# Mutating a nanobody against a bacterial HNH endonuclease

Target, a bacterial HNH endonuclease: MRGFTAQTIPQRTDIDIPIRYNDERNKKYLYGEQGGFCNGCEEHFKPRYFEVDHIIPKSKGGTDHISNLQLLCGPCNKLKGTKTQEELLVLLTDKGWLKRKKAA

Starting nanobody, numbered sequentially along its chain: QVQLQESGGGLVQAGGSLRLSCTASGRKLINWTMGWFRQAPGKEREFVATVDGVIDRTDYADSVKGRFTISRDNAKNTVYLQMNSLKPEDTAVYYCAATRLPGTTTPEKFEYWGQGTQVTVSS

Here is the predicted structure of the unmutated complex.
Amino acid sequence: MRGFTAQTIPQRTDIDIPIRYNDERNKKYLYGEQGGFCNGCEEHFKPRYFEVDHIIPKSKGGTDHISNLQLLCGPCNKLKGTKTQEELLVLLTDKGWLKRKKAA
Amino acid sequence: QVQLQESGGGLVQAGGSLRLSCTASGRKLINWTMGWFRQAPGKEREFVATVDGVIDRTDYADSVKGRFTISRDNAKNTVYLQMNSLKPEDTAVYYCAATRLPGTTTPEKFEYWGQGTQVTVSS
Repeated sequence: MRGFTAQTIPQRTDIDIPIRYNDERNKKYLYGEQGGFCNGCEEHFKPRYFEVDHIIPKSKGGTDHISNLQLLCGPCNKLKGTKTQEELLVLLTDKGWLKRKKAA
Repeated sequence: QVQLQESGGGLVQAGGSLRLSCTASGRKLINWTMGWFRQAPGKEREFVATVDGVIDRTDYADSVKGRFTISRDNAKNTVYLQMNSLKPEDTAVYYCAATRLPGTTTPEKFEYWGQGTQVTVSS
């Protein structure tokens, strides 16, 4: 048995349609899914203020598939660069840009 | 803001089954790692099961492998824990948790937590 749960959507997310990771279709989809909130600082922005970011950086084995993409506002995107998501969260917390901290 | 709400806990006899649900609100978490943790009285909170949205991986604690199954329904923004062959040792408060960090089972790396749901397994 593969490790799949019965209701988990398969993570074979590399569909045979090769589009650029920052294609406007990806941006529109991600904006809707994120409700207009930055996946870094969690503030709301209009679509034009977002950039597409690889959750797992390409240099660390990340893919261009939508499951590995997120929207970050300009400042959060610059802060992340090619860093990991964990490094970003640490930086955002240290700067006070992300106020949520820990489990209850 | 992300809020997590668990449901499905309760009292069940040993050998029985329960299905826990956790629905996220505030935003969809399709690219996040979601999971279940539990804490029995006097013990540390421990990892039970996680499902990663980026790399399509599930992980289970050794104590629940083969008995518990985690799954997610991205359309409903919900993660489930099917618990079969329950033992008194499974008695605990079960917490749903979520993080945007891929591939982790470490409770300290989870950013959002539900309030917990009590599971009690009687002899």

None of these binders has been made or tested, so all structures and binding effects are predictions.

## 1. Positions 56 and 100

The binder's R100, in CDR3, forms a salt bridge with target E42, hydrogen-bonds to the N39 and G40 backbone, and lies against Q85 and L89. What happens with R to H at position 100, plus D to T at position 56, a CDR2 site without steady contact?

Result: The predicted effect is strongly negative, with no reliable placement on the target. Histidine is probably too short and too weakly charged to replace arginine, though neither mutation is tried alone. The starting design remains the parent sequence, the best so far.

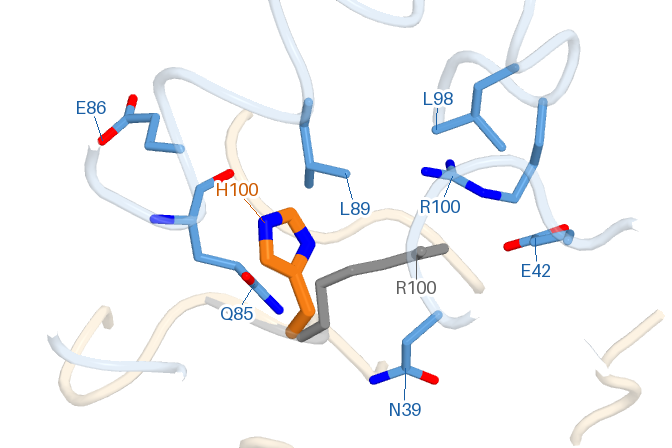
R to H at position 100 on the parent pose, with the old side chain gray, the new one orange, and target residues including N39, E42 and Q85 blue. The close-ups each come from a single predicted structure, whose polar contacts are dashed; a bond that most other predictions lack is treated as absent in the text.

## 2. Positions 31 and 56

In CDR1, N31 touches target I55 and S67 and hydrogen-bonds to the S67 and L69 backbone. How does N to Y at position 31 fare, with D to Q at position 56?

Result: This variant is expected to be a much weaker binder, and its pose is uncertain. A bulky ring may not fit where the small amide meets the target's backbone.

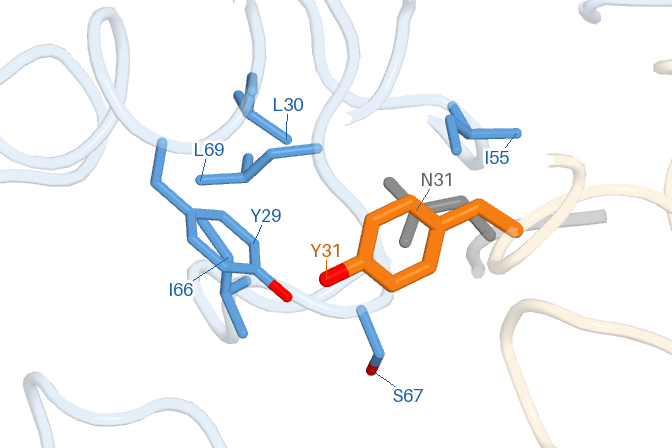
N to Y at position 31, near target I55, S67 and L69.

## 3. Positions 28 and 56

K28 in CDR1 makes a salt bridge with target E33, on a helix. What follows from K to S at position 28 and D to G at position 56?

Result: The modelled interaction gets stronger, and both mutations enter the parent sequence. S28 nestles against target E33 and hydrogen-bonds to it, including backbone to backbone. Binder G56 makes no steady contact, and I30 loses its packing against target Y29 and E33. Serine may let the loop approach closely, though glycine's flexibility could also contribute.

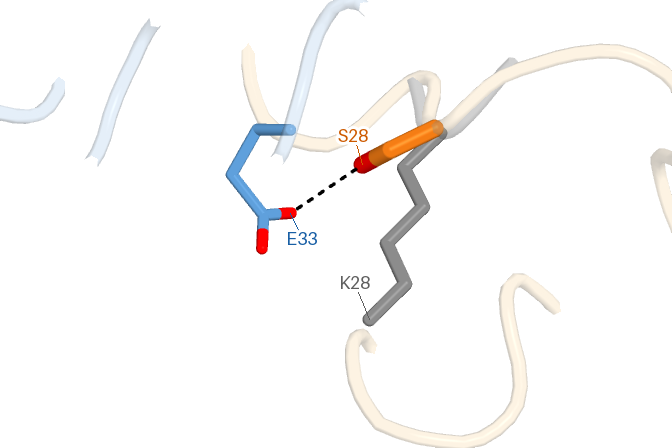
K to S at position 28, beside target E33.

## 4. Positions 32 and 102

The binder's W32 grazes target N39, while P102 in CDR3 rests on target I55 and I56. What do W to Y at position 32 and P to L at position 102 do?

Result: No dependable pose emerges, and the predicted effect is sharply negative. Leucine is hydrophobic too, but may lack the rigidity with which proline shapes the loop.

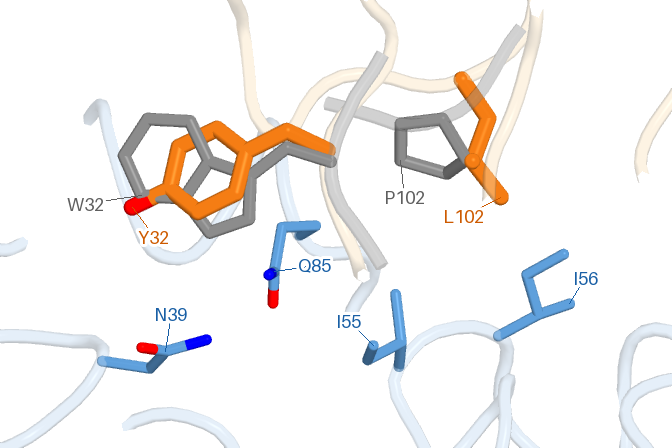
W to Y at position 32 and P to L at position 102 on the parent pose, near target N39, I55 and I56.

## 5. Positions 101 and 102

Next to that proline, the binder's L101 contacts target Q85, E86 and L89. What about L to I at position 101 with P to A at position 102?

Result: The modelled interaction gets far weaker, and the binder sits differently. Its I101 now meets target K101 and A103, which A102 only brushes. The original pair's shapes seem to matter beyond hydrophobicity.

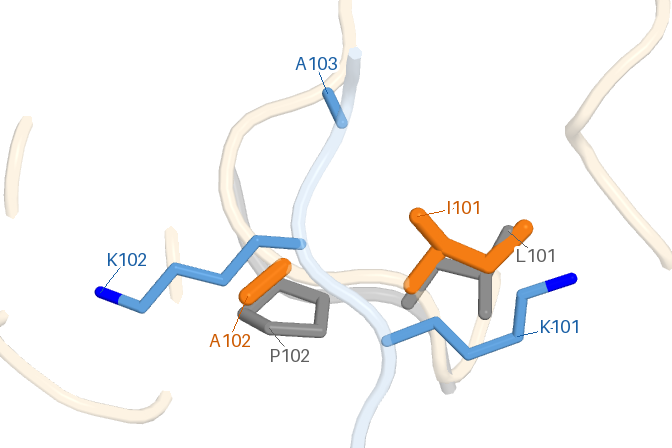
L to I at position 101 and P to A at position 102, near target K101 and A103, with the parent overlaid on the new pose.

## 6. Positions 33 and 111

E111 in CDR3 touches target L89 but lies near the similarly charged E42; binder T33 has no steady contact. How do T to A at position 33 and E to A at position 111 play out?

Result: A much weaker binder is expected, with no settled pose. Lost packing or loop support may outweigh any relief from charge repulsion.

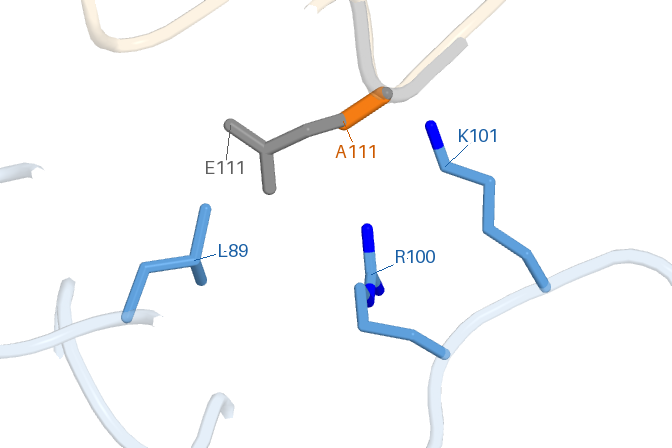
E to A at position 111 on the parent pose, near target L89 and K101.

## 7. Positions 31 and 102

Binder N31 bonds to the target's L69 backbone, and binder P102 covers target I55 and I56. What comes of N to P at position 31 and P to R at position 102?

Result: The predicted effect is heavily negative, and placement is unreliable. Likely reasons are that proline cannot donate a hydrogen bond and arginine brings charge to a hydrophobic patch.

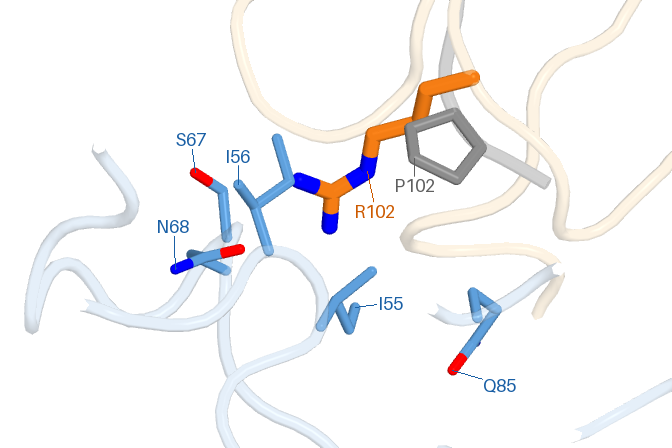
P to R at position 102 on the parent pose, near target I55 and I56.

## 8. Positions 28 and 100

The binder's S28 bonds to target E33, and its R100 reaches target N39, G40 and E42 while bonding to Q85 through its own backbone. What if the variant carries S to A at position 28 and R to P at position 100?

Result: The modelled interaction gets much weaker, without a trustworthy pose. Serine's hydroxyl, arginine's charge and a backbone NH all disappear, and any could matter.

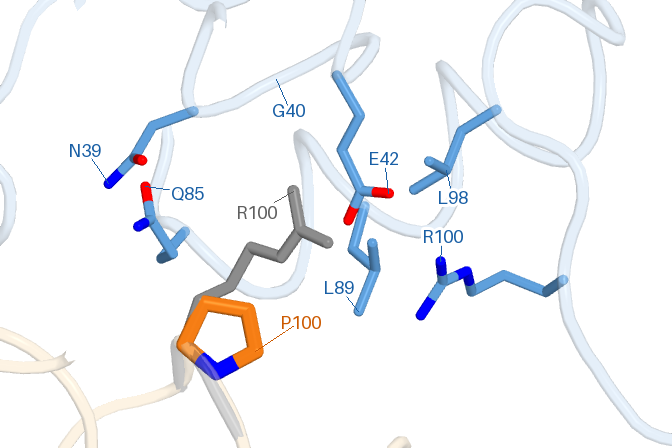
R to P at position 100 on the parent pose, near target N39, G40 and E42.

## 9. Positions 28 and 112

Y112 in CDR3 hydrogen-bonds to target E42, as binder S28 does to target E33. Where do S to N at position 28 and Y to E at position 112 lead?

Result: The variant finds no clear pose and is expected to be a far weaker binder. Glutamate may repel target E42, and asparagine may crowd E33.

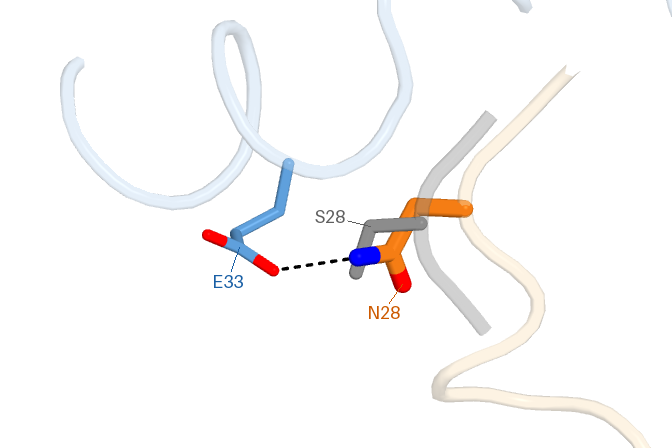
S to N at position 28, beside target E33.

## 10. Positions 31 and 112

Binder N31 and Y112 bond to the target's L69 backbone and E42, respectively. What is the effect of N to D at position 31 with Y to L at position 112?

Result: The predicted effect is strongly negative, leaving the pose in doubt. Neither new side chain normally donates a hydrogen bond, which plausibly costs both links.

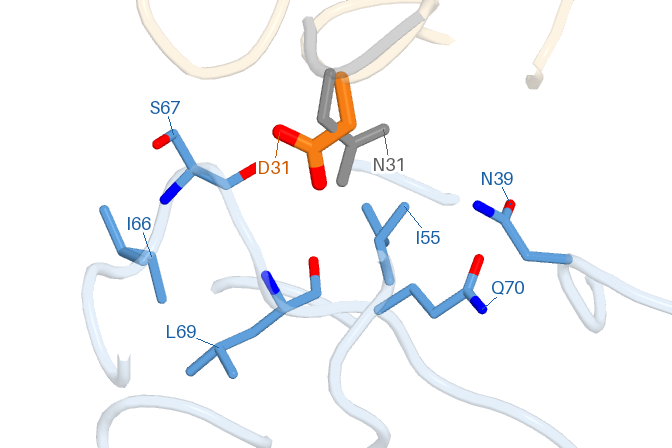
N to D at position 31 on the parent pose, near target I55, S67 and L69.

## 11. Positions 30 and 100

The binder's I30 only skims target Y29 and E33, whereas its R100 holds the polar network around target E42. How do I to V at position 30 and R to T at position 100 compare with the parent sequence?

Result: The modelled interaction becomes far weaker, with no convincing placement. Threonine, short and neutral, probably cannot span arginine's contacts, although valine's share is unknown.

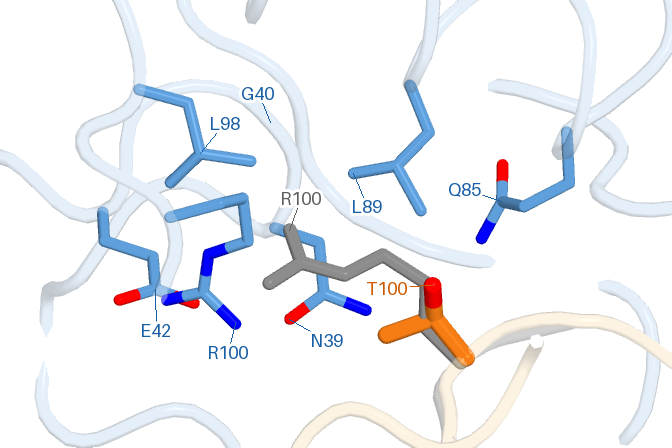
R to T at position 100 on the parent pose, near target N39, E42 and Q85.

## 12. Positions 27 and 30

In CDR1, R27 hydrogen-bonds to target N39, and I30 still scarcely reaches the target's Y29 and E33. What do R to Y at position 27 and I to F at position 30 bring?

Result: The predicted effect is strongly positive, and this variant becomes the parent sequence. Y27 lies against target Q34 and F37, F30 against target Y29, L30 and E33, and binder N31 regains contact with target S67. The two rings appear to fill underused surface along the helix and adjoining loop, but their contributions cannot be separated.

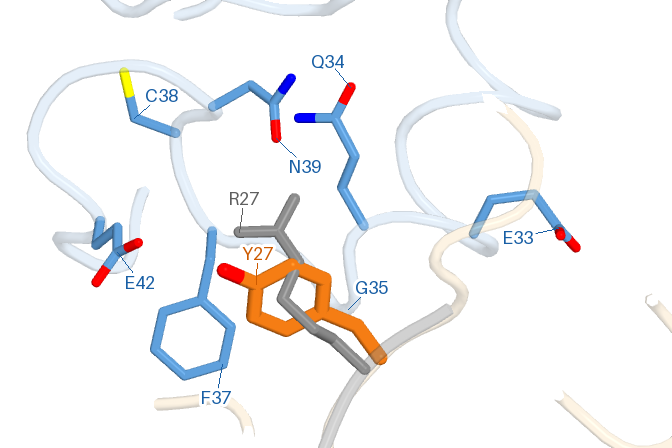
R to Y at position 27, near target Q34, F37 and N39.

## 13. Positions 27 and 112

Binder Y27 leans on target Q34 and F37, and binder Y112 bonds to target E42. What happens with Y to F at both positions 27 and 112?

Result: A far weaker binder is expected, and no firm pose is found. Only two hydroxyls are removed. Losing the bond to E42 is a plausible cause, but the hydroxyl at position 27 may count too.

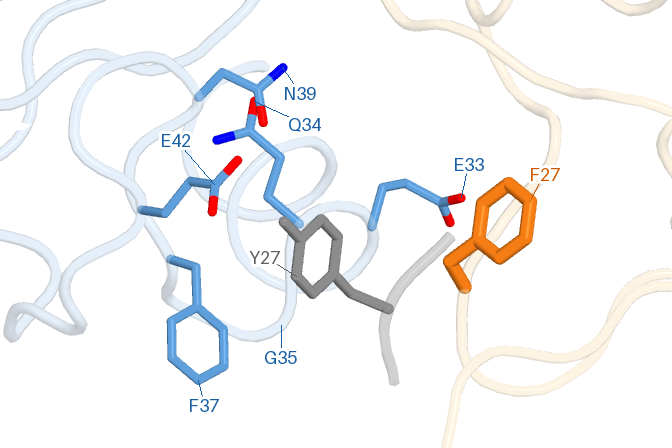
Y to F at position 27, near target Q34 and F37.

## 14. Positions 101 and 109

In CDR3, L101 sits on target Q85, E86 and L89, while K109 packs against target E86 and pairs with its charge. How do L to F at position 101 and K to R at position 109 fare?

Result: The modelled interaction gets much weaker. R109 keeps the salt bridge but not the packing, and F101 touches only target E86 and L89. Binder R100 gains packing against target N39 but loses its backbone bond to Q85, and binder E111 leaves target L89. The larger side chains may disturb the loop's fit against this helix.

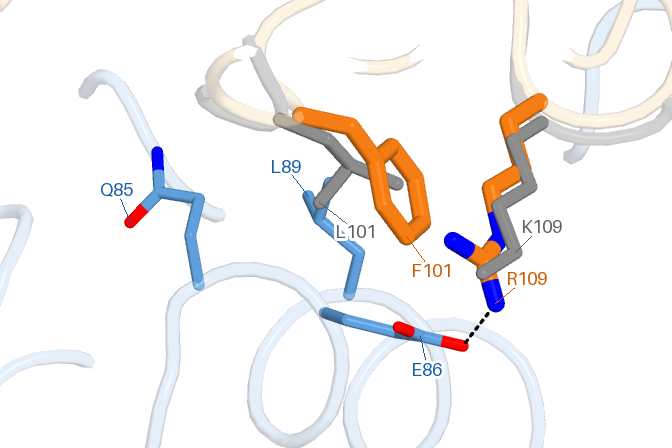
L to F at position 101 and K to R at position 109, near target Q85, E86 and L89.

## 15. Positions 30 and 102

The binder's F30 covers target Y29, L30 and E33, and its P102 meets target I55, I56 and Q85. What about F to E at position 30 with P to L at position 102?

Result: The pose is unresolved and the predicted effect sharply negative. Glutamate may repel target E33 while giving up the ring's packing, and leucine may reshape CDR3.

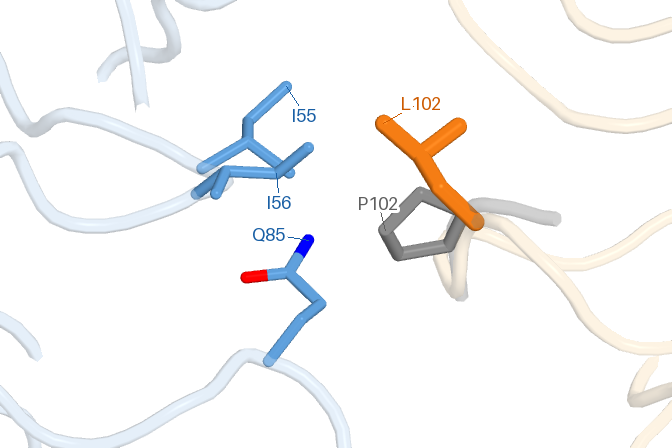
P to L at position 102 on the parent pose, near target I55, I56 and Q85.

## 16. Positions 27 and 53

G53 in CDR2 lightly touches target S67, and binder Y27 contacts target Q34 and F37. What follows from Y to H at position 27 and G to F at position 53?

Result: This variant is expected to be a weaker binder. H27 keeps only target Q34, and F53 takes over from binder V54 in making a backbone bond to target S67. Binder K109 and W113 lose packing against target E86 and A103, respectively. Histidine's smaller ring may explain part of the decline.

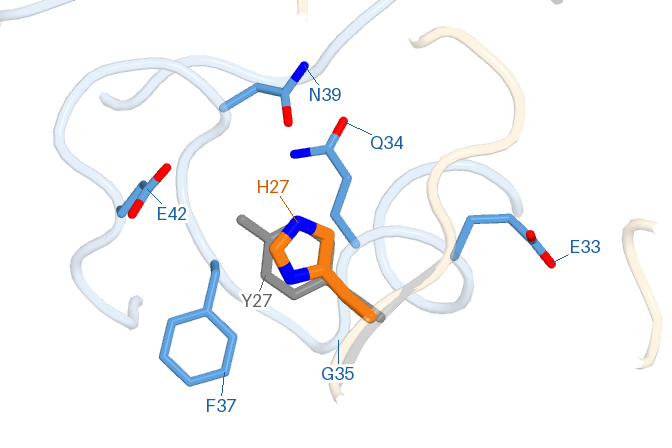
Y to H at position 27, near target Q34 and F37.

## 17. Positions 27 and 111

With binder Y27 against target Q34 and F37, and binder E111 against target L89, what do Y to D at position 27 and E to S at position 111 do?

Result: The modelled interaction gets far weaker, with no reliable pose. Both smaller side chains probably sacrifice packing, and aspartate adds negative charge near an acidic surface.

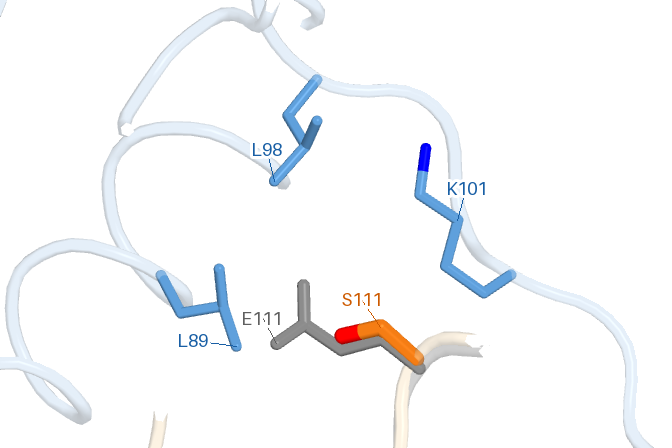
E to S at position 111 on the parent pose, near target L89, L98 and K101.

## 18. Positions 54 and 101

V54 in CDR2 contacts target I55, I56 and N68, while binder L101 meets target Q85, E86 and L89. What comes of V to D at position 54 and L to V at position 101?

Result: The predicted effect is heavily negative. The pose shifts, neither new residue holds a steady contact, and binder R100 loses its backbone bond to target Q85. Aspartate likely suits the isoleucines poorly, and valine may fall short of the helix.

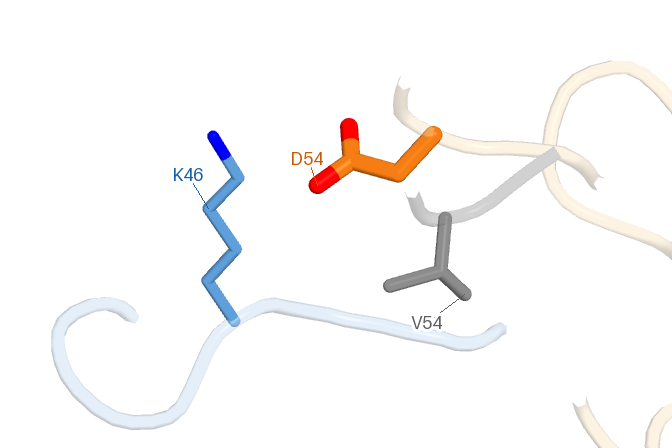
V to D at position 54, with target K46 and the parent overlaid on the new pose.

## What the predictions favor

The best design is variant 12, expected to be a much stronger binder than the start. It carries R to Y at position 27, K to S at position 28, I to F at position 30 and D to G at position 56.

Final sequence: QVQLQESGGGLVQAGGSLRLSCTASGYSLFNWTMGWFRQAPGKEREFVATVDGVIGRTDYADSVKGRFTISRDNAKNTVYLQMNSLKPEDTAVYYCAATRLPGTTTPEKFEYWGQGTQVTVSS

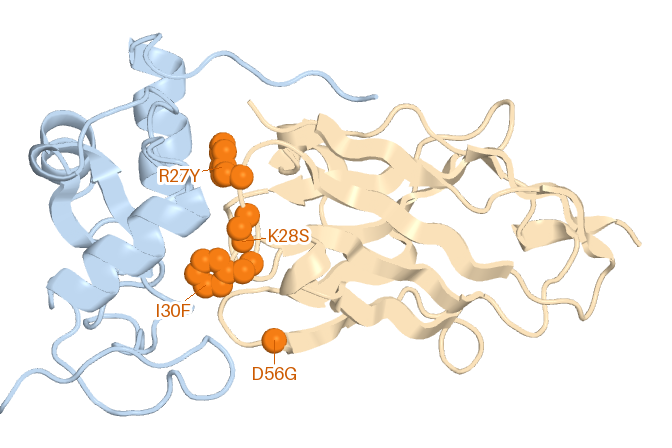
The final complex, with the target pale blue, the binder pale orange and the mutated side chains as orange spheres.

In CDR1, the predictions favor tyrosine at position 27 against target Q34 and F37, a small hydrogen-bonding serine at 28 beside target E33, phenylalanine at 30 along the same helix, and asparagine at 31 to meet the target's backbone. The target's I55 and I56 suit compact nonpolar partners, the binder's V54 and P102.

In CDR3, they favor a long, positive arginine at 100 for target N39, G40 and E42, leucine at 101 and lysine at 109 against the helix bearing target E86, and tyrosine at 112 to bond with target E42.

Because the mutations come in pairs, these preferences are inferences. The predictions argue against placing charge on hydrophobic patches, adding acids near target E33 or E42, removing hydrogen-bond donors, and reshaping binder positions 100 to 102, even conservatively.